# Editing a nanobody against a Burkholderiaceae oxidoreductase

The target is vanillate O-demethylase oxidoreductase from Burkholderiaceae, of flavodoxin reductase (ferredoxin-NADPH reductase) family 1.

Target sequence: MSDSSQKALLFAAGIGITPLLAMAQELAFNQRPFDLHYFARSTEFAAFQDRLSNMEHSGNVHYHYGLTPEATERAVGYAVEAVPSNTHAYCCGPTAFMDVVVAHARQWIYPGNIHLEYF

Starting nanobody, numbered sequentially along its chain: QVQLVESGGGLVQAGGSLRLSCAASGFTFSNYRMAWYRQAPGKEREWVAAIKSDGDKTRYADSVKGRFTISRDNAKNTVYLQMNSLKPEDTAVYYCNVNLLKTRRSSEDYWGQGTQVTVSA

Predicted starting complex, target first:
């Protein structure tokens, strides 16, 4: 029971996976827990699967491809509800995706812990 | 303009109960989590409880679990703290809090004026 505040929640869509993949790799190297949610078309999914699978020993990796906007919103909402209110959340993707993530996260997560990453 | 107004504090004997209220205005109340903090004399302000925007999820500091209940009424733009089994160490000024996103990269905490709770032995 060392540090209960270490878990990170990561939301990536499309090319937004690149900066969050680097973050997830650092968390995995440091053996810090994380929940990563990657939203993409299926072809993009195939390109990153080996790198993401290498990190699964440190956290949960969730792959979401081909989802409708409504299904994406539900997946984001469930992910936010699953974590403590003081969780740090990181988000990178198209503007519409980031707006959805912020709208759901601010309902439960302290908004000062919601971090938007840009290319 | 964001405004948070706490009420319901007072003097109570150990083992007693109080219910605090916080009336909120100046933001879309139903879109945001709300929290209670407290500050005892000579100590830093500490988090007490948080509640999700729709009221369906709550979290408490270990020191108050099982004794305090946070709730909200989105129709009245009000958040509550029911405090039971009060102890002298619960004596503090209690503050209602919301953190609002101001930009995509910044947020700001808003606080009420606070309401004093004093628990006598």
């Amino acid at each position: 029971m060392s540090d209960s505040s270490q878990k990170a929640l990561l939301f990536a869509a499309g090319i937004g996976i690149t900066p969050l993949l680097a973050m997830a790799q650092e968390l995995a190297f440091n053996q810090r827990p994380f929940d990563l949610h990657y939203f993409a078309r299926s072809t993009e999914f195939a390109a990153f699967q080996d790198r993401l699978s290498n990190m699964e020993h440190s956290g949960n990796v969730h792959y979401h491809y081909g989802l409708t906007p409504e299904a994406t919103e539900r997946a984001v909402g469930y992910a936010v509800e699953a974590v403590p209110s003081n969780t740090h959340a990181y988000c990178c993707g198209p503007t519409a995706f980031m707006d959805v993530v912020v709208a759901h996260a601010r309902q439960w997560i302290y908004p000062g812990n919601i971090h938007l990453e840009y290319f | 303009q964001v405004q948070l107004v706490e009420s319901g504090g007072g003097l109570v004997q150990a083992g007693g109960s109080l219910r605090l209220s916080c009336a909120a205005s100046g933001f879309t109340f139903s879109n945001y989590r709300m929290a209670w903090y407290r500050q005892a004399p000579g100590k830093e302000r500490e988090w007490v409880a948080a509640i999700k925007s729709d009221g369906d999820k709550t979290r408490y500091a270990d020191s108050v679990k099982g004794r305090f209940t946070i709730s909200r009424d989105n129709a009245k733009n009000t958040v509550y703290l029911q405090m039971n089994s009060l102890k002298p160490e619960d004596t503090a000024v209690y503050y209602c809090n919301v953190n609002l996103l101001k930009t995509r990269r910044s947020s700001e905490d808003y606080w009420g004026q606070g309401t004093q709770v004093t628990v006598s032995a």

All structures and effects on binding described here are computed predictions, not measurements.

## Y32D

The starting nanobody is the first baseline. Its Y32, in CDR1, rests against target R106 and P111. Can Y32D be regarded as beneficial for engaging the target?

No, it is predicted to be highly detrimental, and the mutant has no reliable placement. In this baseline, the ring's packing may matter more than any attraction between aspartate and target R106.

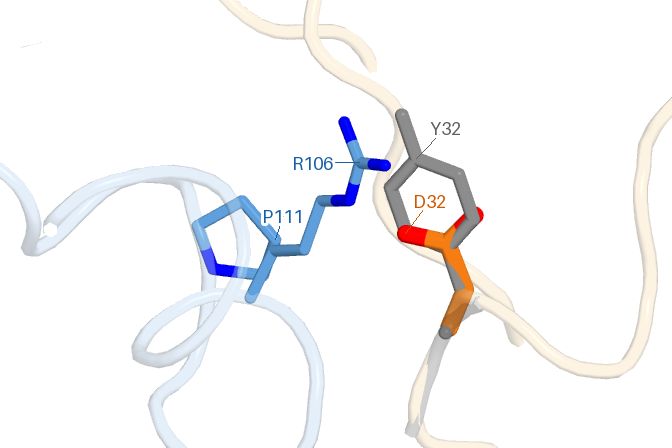
Y32D laid onto the baseline's pose, with the old side chain gray, the new one orange, and target R106 and P111 blue. These views use one predicted model apiece and draw its polar contacts as dashes; a bond that most other predictions lack is treated as absent in the text.

## L101F + D109F

In CDR3, binder L101 touches target R106 and P111, while binder D109 hydrogen-bonds to target Y110. Is the binder improved by L101F + D109F?

It appears not; predicted binding worsens sharply and the pose becomes uncertain. Phenylalanine cannot keep the hydrogen bond, and the rings may crowd the site, but neither edit can be blamed alone.

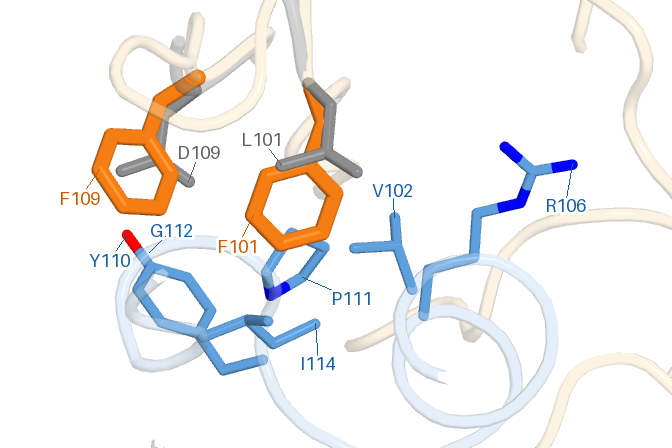
L101F + D109F laid onto the baseline's pose, near target R106, Y110 and P111.

## S53V

Binder S53, in CDR2, lies against target Q107, and their backbones share a hydrogen bond. Does S53V outperform the baseline at binding?

No, it is predicted to underperform badly, with no dependable pose. A branched side chain may be too bulky where the backbones come so close.

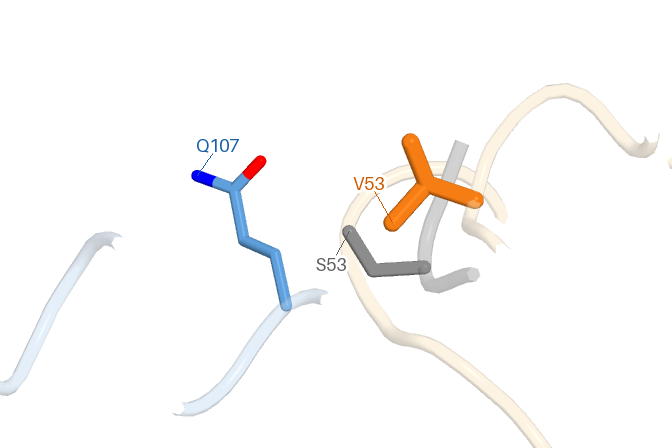
S53V beside target Q107.

## R33K

Binder R33, in CDR1, makes a backbone-to-backbone hydrogen bond with target R106, bonds to the backbone of W108, and lies along W108, I109 and Y110. What does R33K mean for binding?

Predicted binding is greatly reduced, and no trustworthy complex emerges. Lysine keeps the positive charge, so charge alone seems insufficient here, and side-chain shape may matter more.

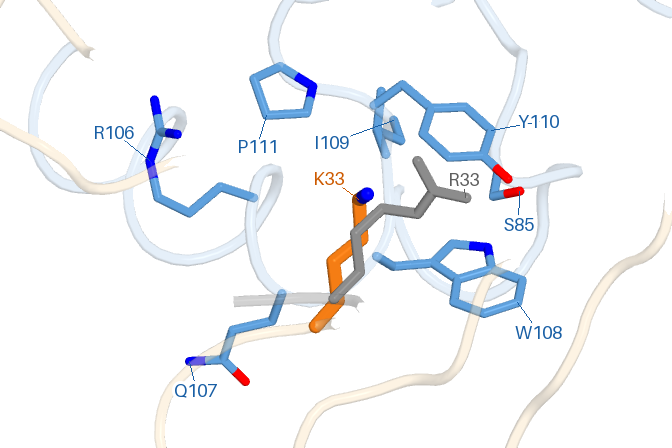
R33K with target R106, W108, I109 and Y110.

## L101P + S107D

Binder L101 contacts target R106 and P111, whereas binder S107, also in CDR3, only grazes P111 and G112. How does L101P + S107D rate as a modification?

Very harmful, most likely: the prediction no longer settles on a pose. Proline may distort the loop and give up leucine's packing, though the added negative charge could also contribute.

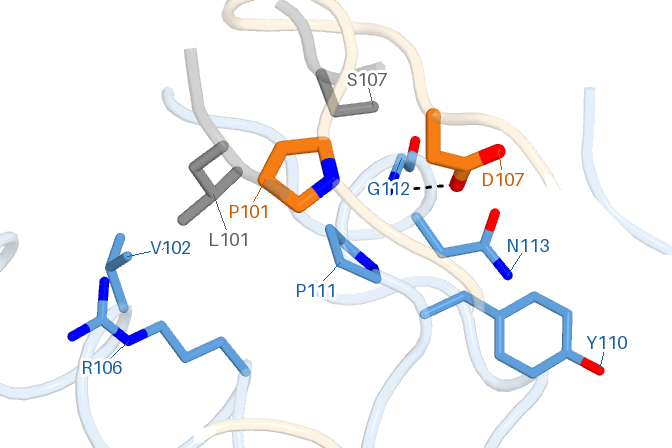
L101P + S107D with target R106, P111 and G112.

## R105Y

Binder R105, in CDR3, leans on target Y118. In the model, does R105Y tighten or loosen the complex?

Neither; modelled binding is about the same, and the edit is not kept. Tyrosine also rests on target Y118, which suggests that this contact needs a packing surface more than a charge.

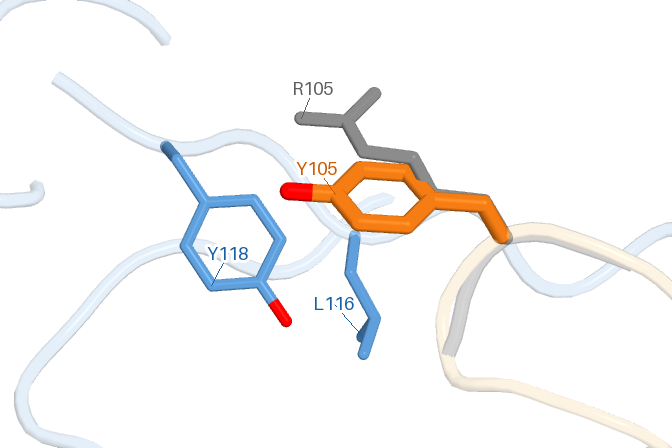
R105Y with target L116 and Y118.

## R59K

Binder R59, in CDR2, lies against target W108. Can R59K be considered beneficial?

No, it is computed to be strongly detrimental, leaving the binder's position unclear. Arginine's flat guanidinium group often stacks well on tryptophan, and lysine's compact tip may be a poor substitute.

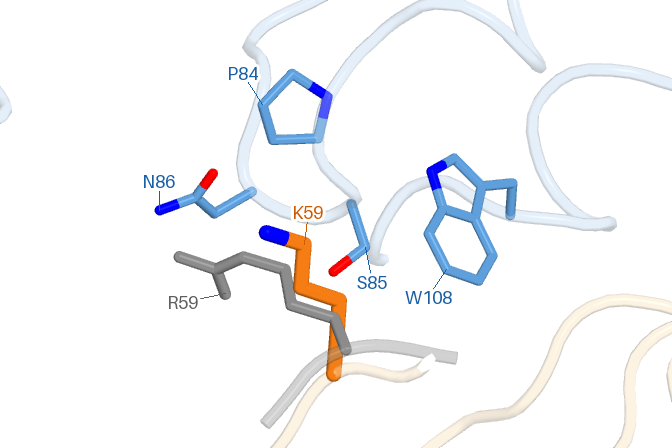
R59K with target P84, S85, N86 and W108.

## R33Y + S107H

Binder R33 bonds to the backbones of target R106 and W108 and covers W108 through Y110. Binder S107 skims target P111 and G112. Does R33Y + S107H improve the binder?

It appears not; predicted binding is far worse, with no convincing pose. A rigid ring may fit poorly where arginine can bend, although the histidine's effect cannot be separated out.

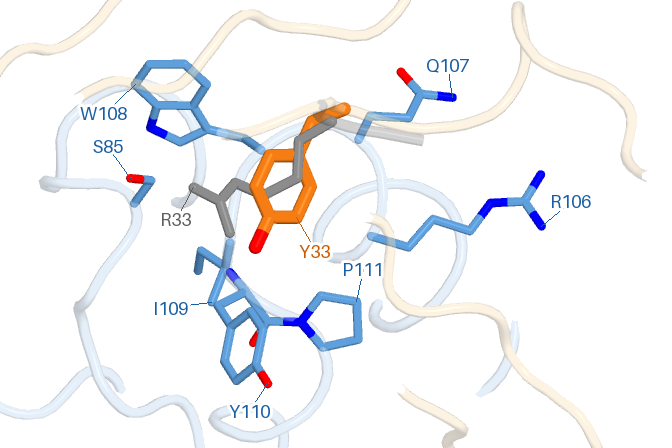
The R33Y edit with target R106, W108, I109 and Y110.

## N31R + R33M

In CDR1, binder N31 only brushes target R106 and Q107. Binder R33 bonds to the target backbone and lies along W108 through Y110. Does N31R + R33M outperform the baseline?

Yes, it outperforms in predicted binding and becomes the new baseline. M33 keeps the backbone bond to target R106, gives up the bond to W108, and nestles against Q107, W108, Y110 and P111. R31 touches target R106 despite their like charges. Elsewhere, binder R59 gains a hydrogen bond to target S85 and contact with N86.

Flexible, nonpolar methionine plausibly suits this aromatic and proline surface, but neither edit is tested alone, so the credit belongs to the pair.

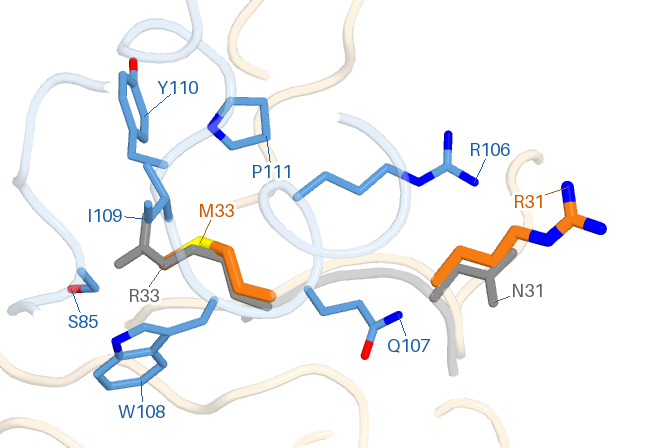
N31R + R33M with target R106, Q107, W108, Y110 and P111.

## L101A

In the baseline carrying N31R + R33M, binder L101 sits against target P111. What is the consequence of L101A for binding?

Computed binding is much reduced, and the mutant cannot be placed reliably. Alanine is probably too short to preserve the nonpolar contact with the proline ring.

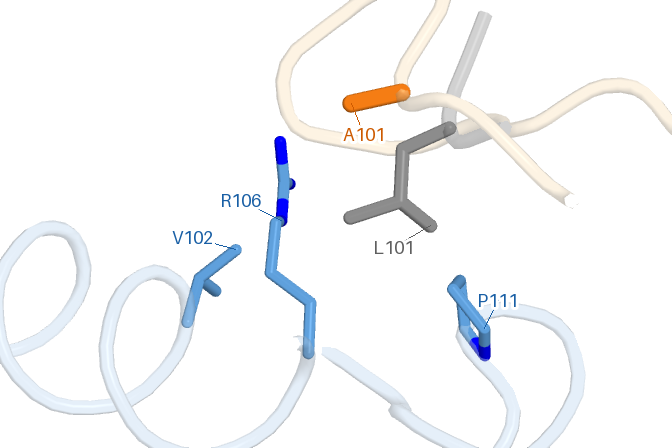
L101A with target V102, R106 and P111.

## D109L

Binder D109 touches target Y110 and hydrogen-bonds to it. How should D109L be rated?

Harmful, most likely, as predicted binding falls. L109 finds no lasting target contact, binder M33 loses its contact with target P111, and binder N99 loses its hydrogen bond to target Y110. Aspartate seems to support a polar network around that tyrosine, which leucine cannot join.

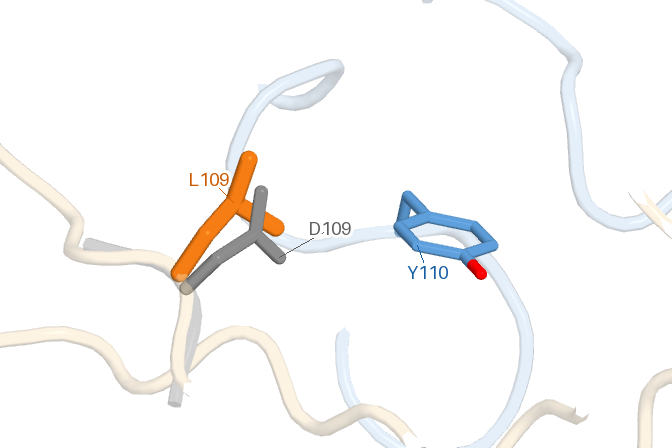
D109L beside target Y110.

## Y32D

Binder Y32 still rests on target R106 and P111, now flanked by binder R31 and M33. Does Y32D tighten or loosen this modelled complex?

It tightens the modelled complex, and the baseline becomes N31R + Y32D + R33M. D32 trades the ring's packing for a salt bridge with target R106.

The same edit is very damaging in the starting nanobody, so its value depends on its neighbours. Perhaps M33, which reaches target P111, makes the ring dispensable, or R31 makes a nearby negative charge more welcome.

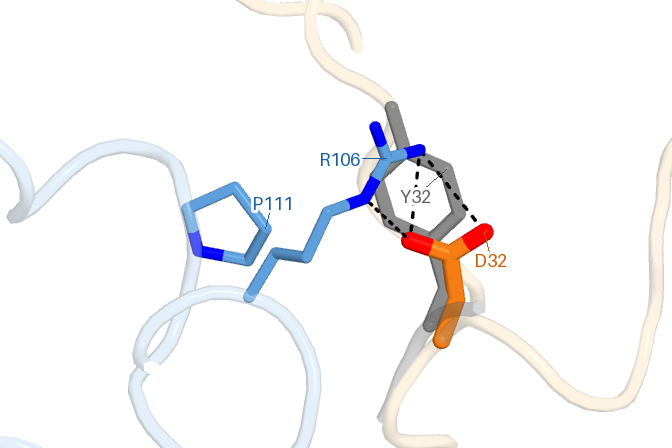
Y32D with target R106 and P111.

## R31T + D32R

Binder R31 now makes only glancing contact with target R106 and Q107, while binder D32 forms the salt bridge with R106. Can R31T + D32R be regarded as beneficial?

No, it is predicted to be severely detrimental, and no clear pose remains. Reversing the charge at position 32 probably turns attraction to target R106 into repulsion, though R31T may share responsibility.

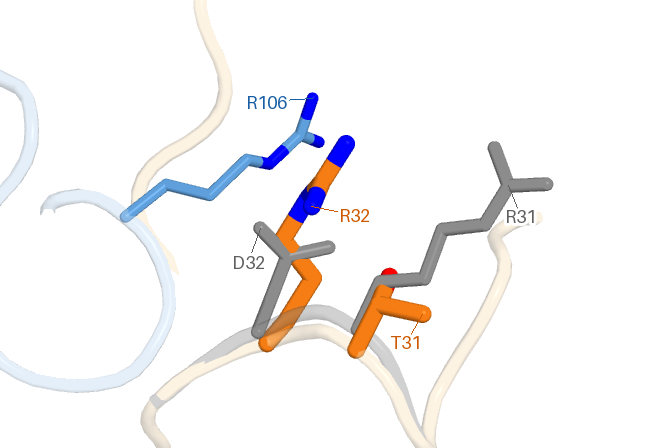
R31T + D32R laid onto the baseline's pose, beside target R106.

## K57L + L101D

Binder K57, in CDR2, hydrogen-bonds to the backbone of target E81 and lies against W108. Binder L101 meets target P111. Is the binder improved by K57L + L101D?

It appears not; computed binding worsens greatly, without a credible pose. Leucine lacks lysine's hydrogen-bonding tip, and aspartate puts a charge against a nonpolar ring. Either could explain the loss.

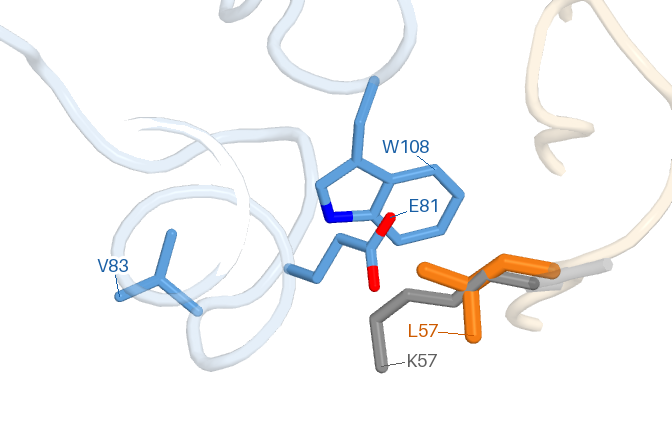
The K57L edit with target E81, V83 and W108.

## D109M

Binder D109 retains its hydrogen bond to target Y110 in this baseline. Does D109M outperform the baseline?

No, it underperforms by a wide predicted margin, and its placement is uncertain. Like leucine, methionine lacks the carboxylate, which supports the idea that target Y110 needs a good hydrogen-bond acceptor here.

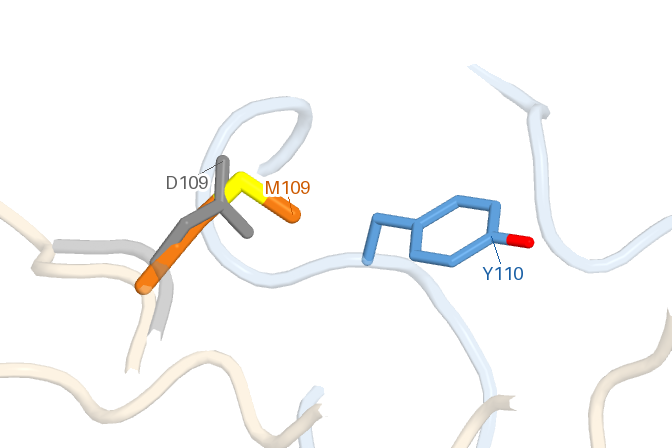
D109M beside target Y110.

## K52Y

Binder K52, in CDR2, forms a salt bridge with target E81 and also touches Q107 and W108. How does K52Y affect binding?

Predicted binding drops steeply, and the complex has no well-defined arrangement. Tyrosine removes the charge pairing, and its ring may be too wide for the space lysine occupies.

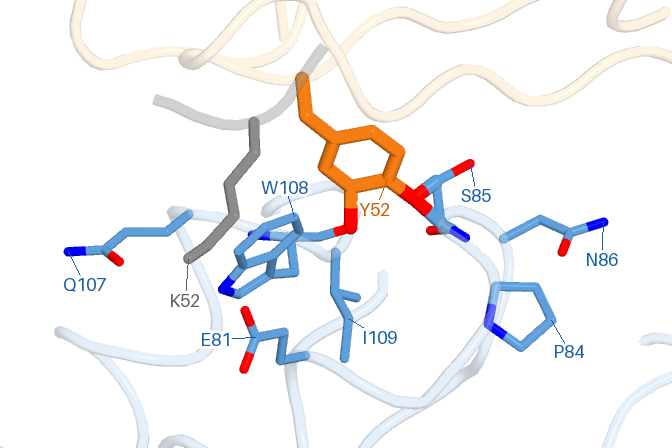
K52Y with target E81, Q107 and W108.

## M33E + S53W

Binder M33 lies against target Q107, W108, Y110 and P111, with a backbone bond to R106. Binder S53 pairs its backbone with that of target Q107. How does M33E + S53W rate?

Very harmful, most likely, with no reliable pose predicted. Glutamate may be costly to bury against a largely nonpolar patch, and tryptophan may push the paired backbones apart. Their separate shares are unknown.

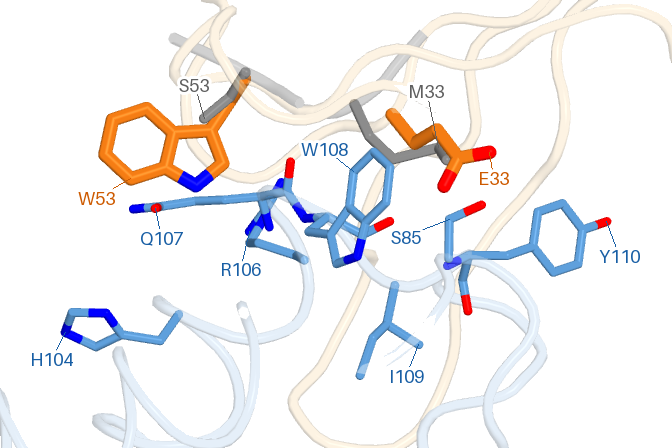
M33E + S53W laid onto the baseline's pose, near target R106, Q107, W108 and Y110.

## L101Y

Binder L101 rests on target P111. In the model, does L101Y tighten or loosen the complex?

It loosens the modelled complex, so leucine stays. Y101 reaches target V102 and R106 as well as P111, but binder M33 loses contact with target P111, and binder R104 with target L116. The larger ring seems to make its contacts at the expense of other binder residues.

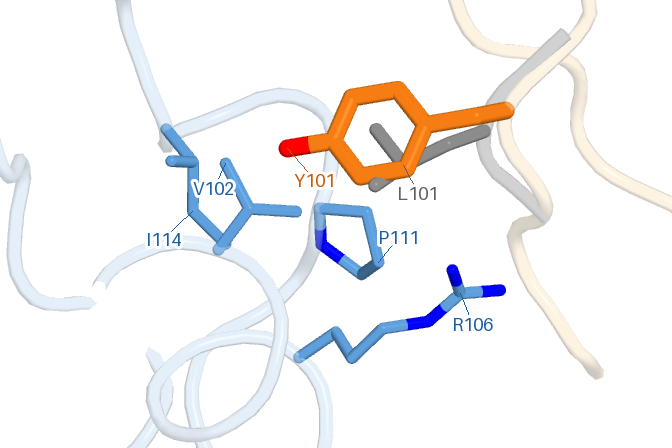
L101Y with target V102, R106, P111 and I114.

## N31R + Y32D + R33M

The best design overall carries these three CDR1 edits. Its predicted binding is far better than that of the starting nanobody, although confidence in the modelled interface is only moderate.

Final sequence: QVQLVESGGGLVQAGGSLRLSCAASGFTFSRDMMAWYRQAPGKEREWVAAIKSDGDKTRYADSVKGRFTISRDNAKNTVYLQMNSLKPEDTAVYYCNVNLLKTRRSSEDYWGQGTQVTVSA

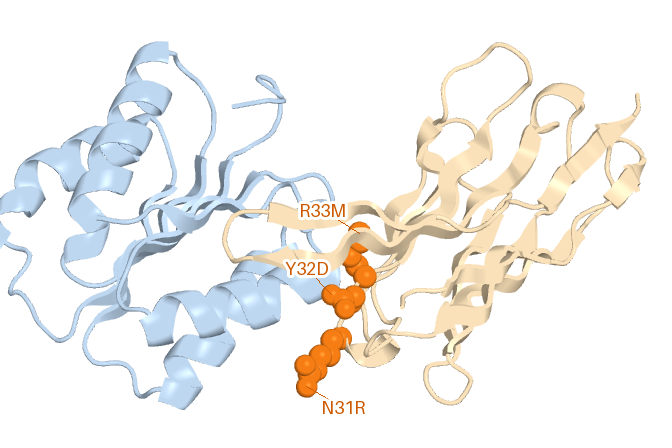
The whole final complex, with the target pale blue, the binder pale orange, and the side chains changed by N31R + Y32D + R33M as orange spheres.

## What this target wants from a binder

The predictions favor a binder that grips the target from R106 to G112, with backbone hydrogen bonds from binder positions 33 and 53. In CDR1 they favor flexible, nonpolar M33 together with R31, and in that setting an acidic D32 facing target R106.

In CDR2 they favor positive K52 opposite target E81, a small serine at 53, and arginine at 59 against target W108. Binder K57 also contacts this patch, though its role is not tested alone.

In CDR3 they favor a medium-sized nonpolar side chain, L101, on target P111, and a hydrogen-bond acceptor, D109, joining binder N99 at target Y110. Binder R104 forms a modelled salt bridge with target D99 but, like N99, is never edited. Position 105 accepts either arginine or tyrosine.

The predictions disfavor lysine at binder position 33 or 59, tyrosine at 52, added bulk at 53, a much smaller or larger residue at 101, and nonpolar residues at 109. A positive charge at 32 is probably also best avoided, as is aspartate there while the original N31 and R33 remain.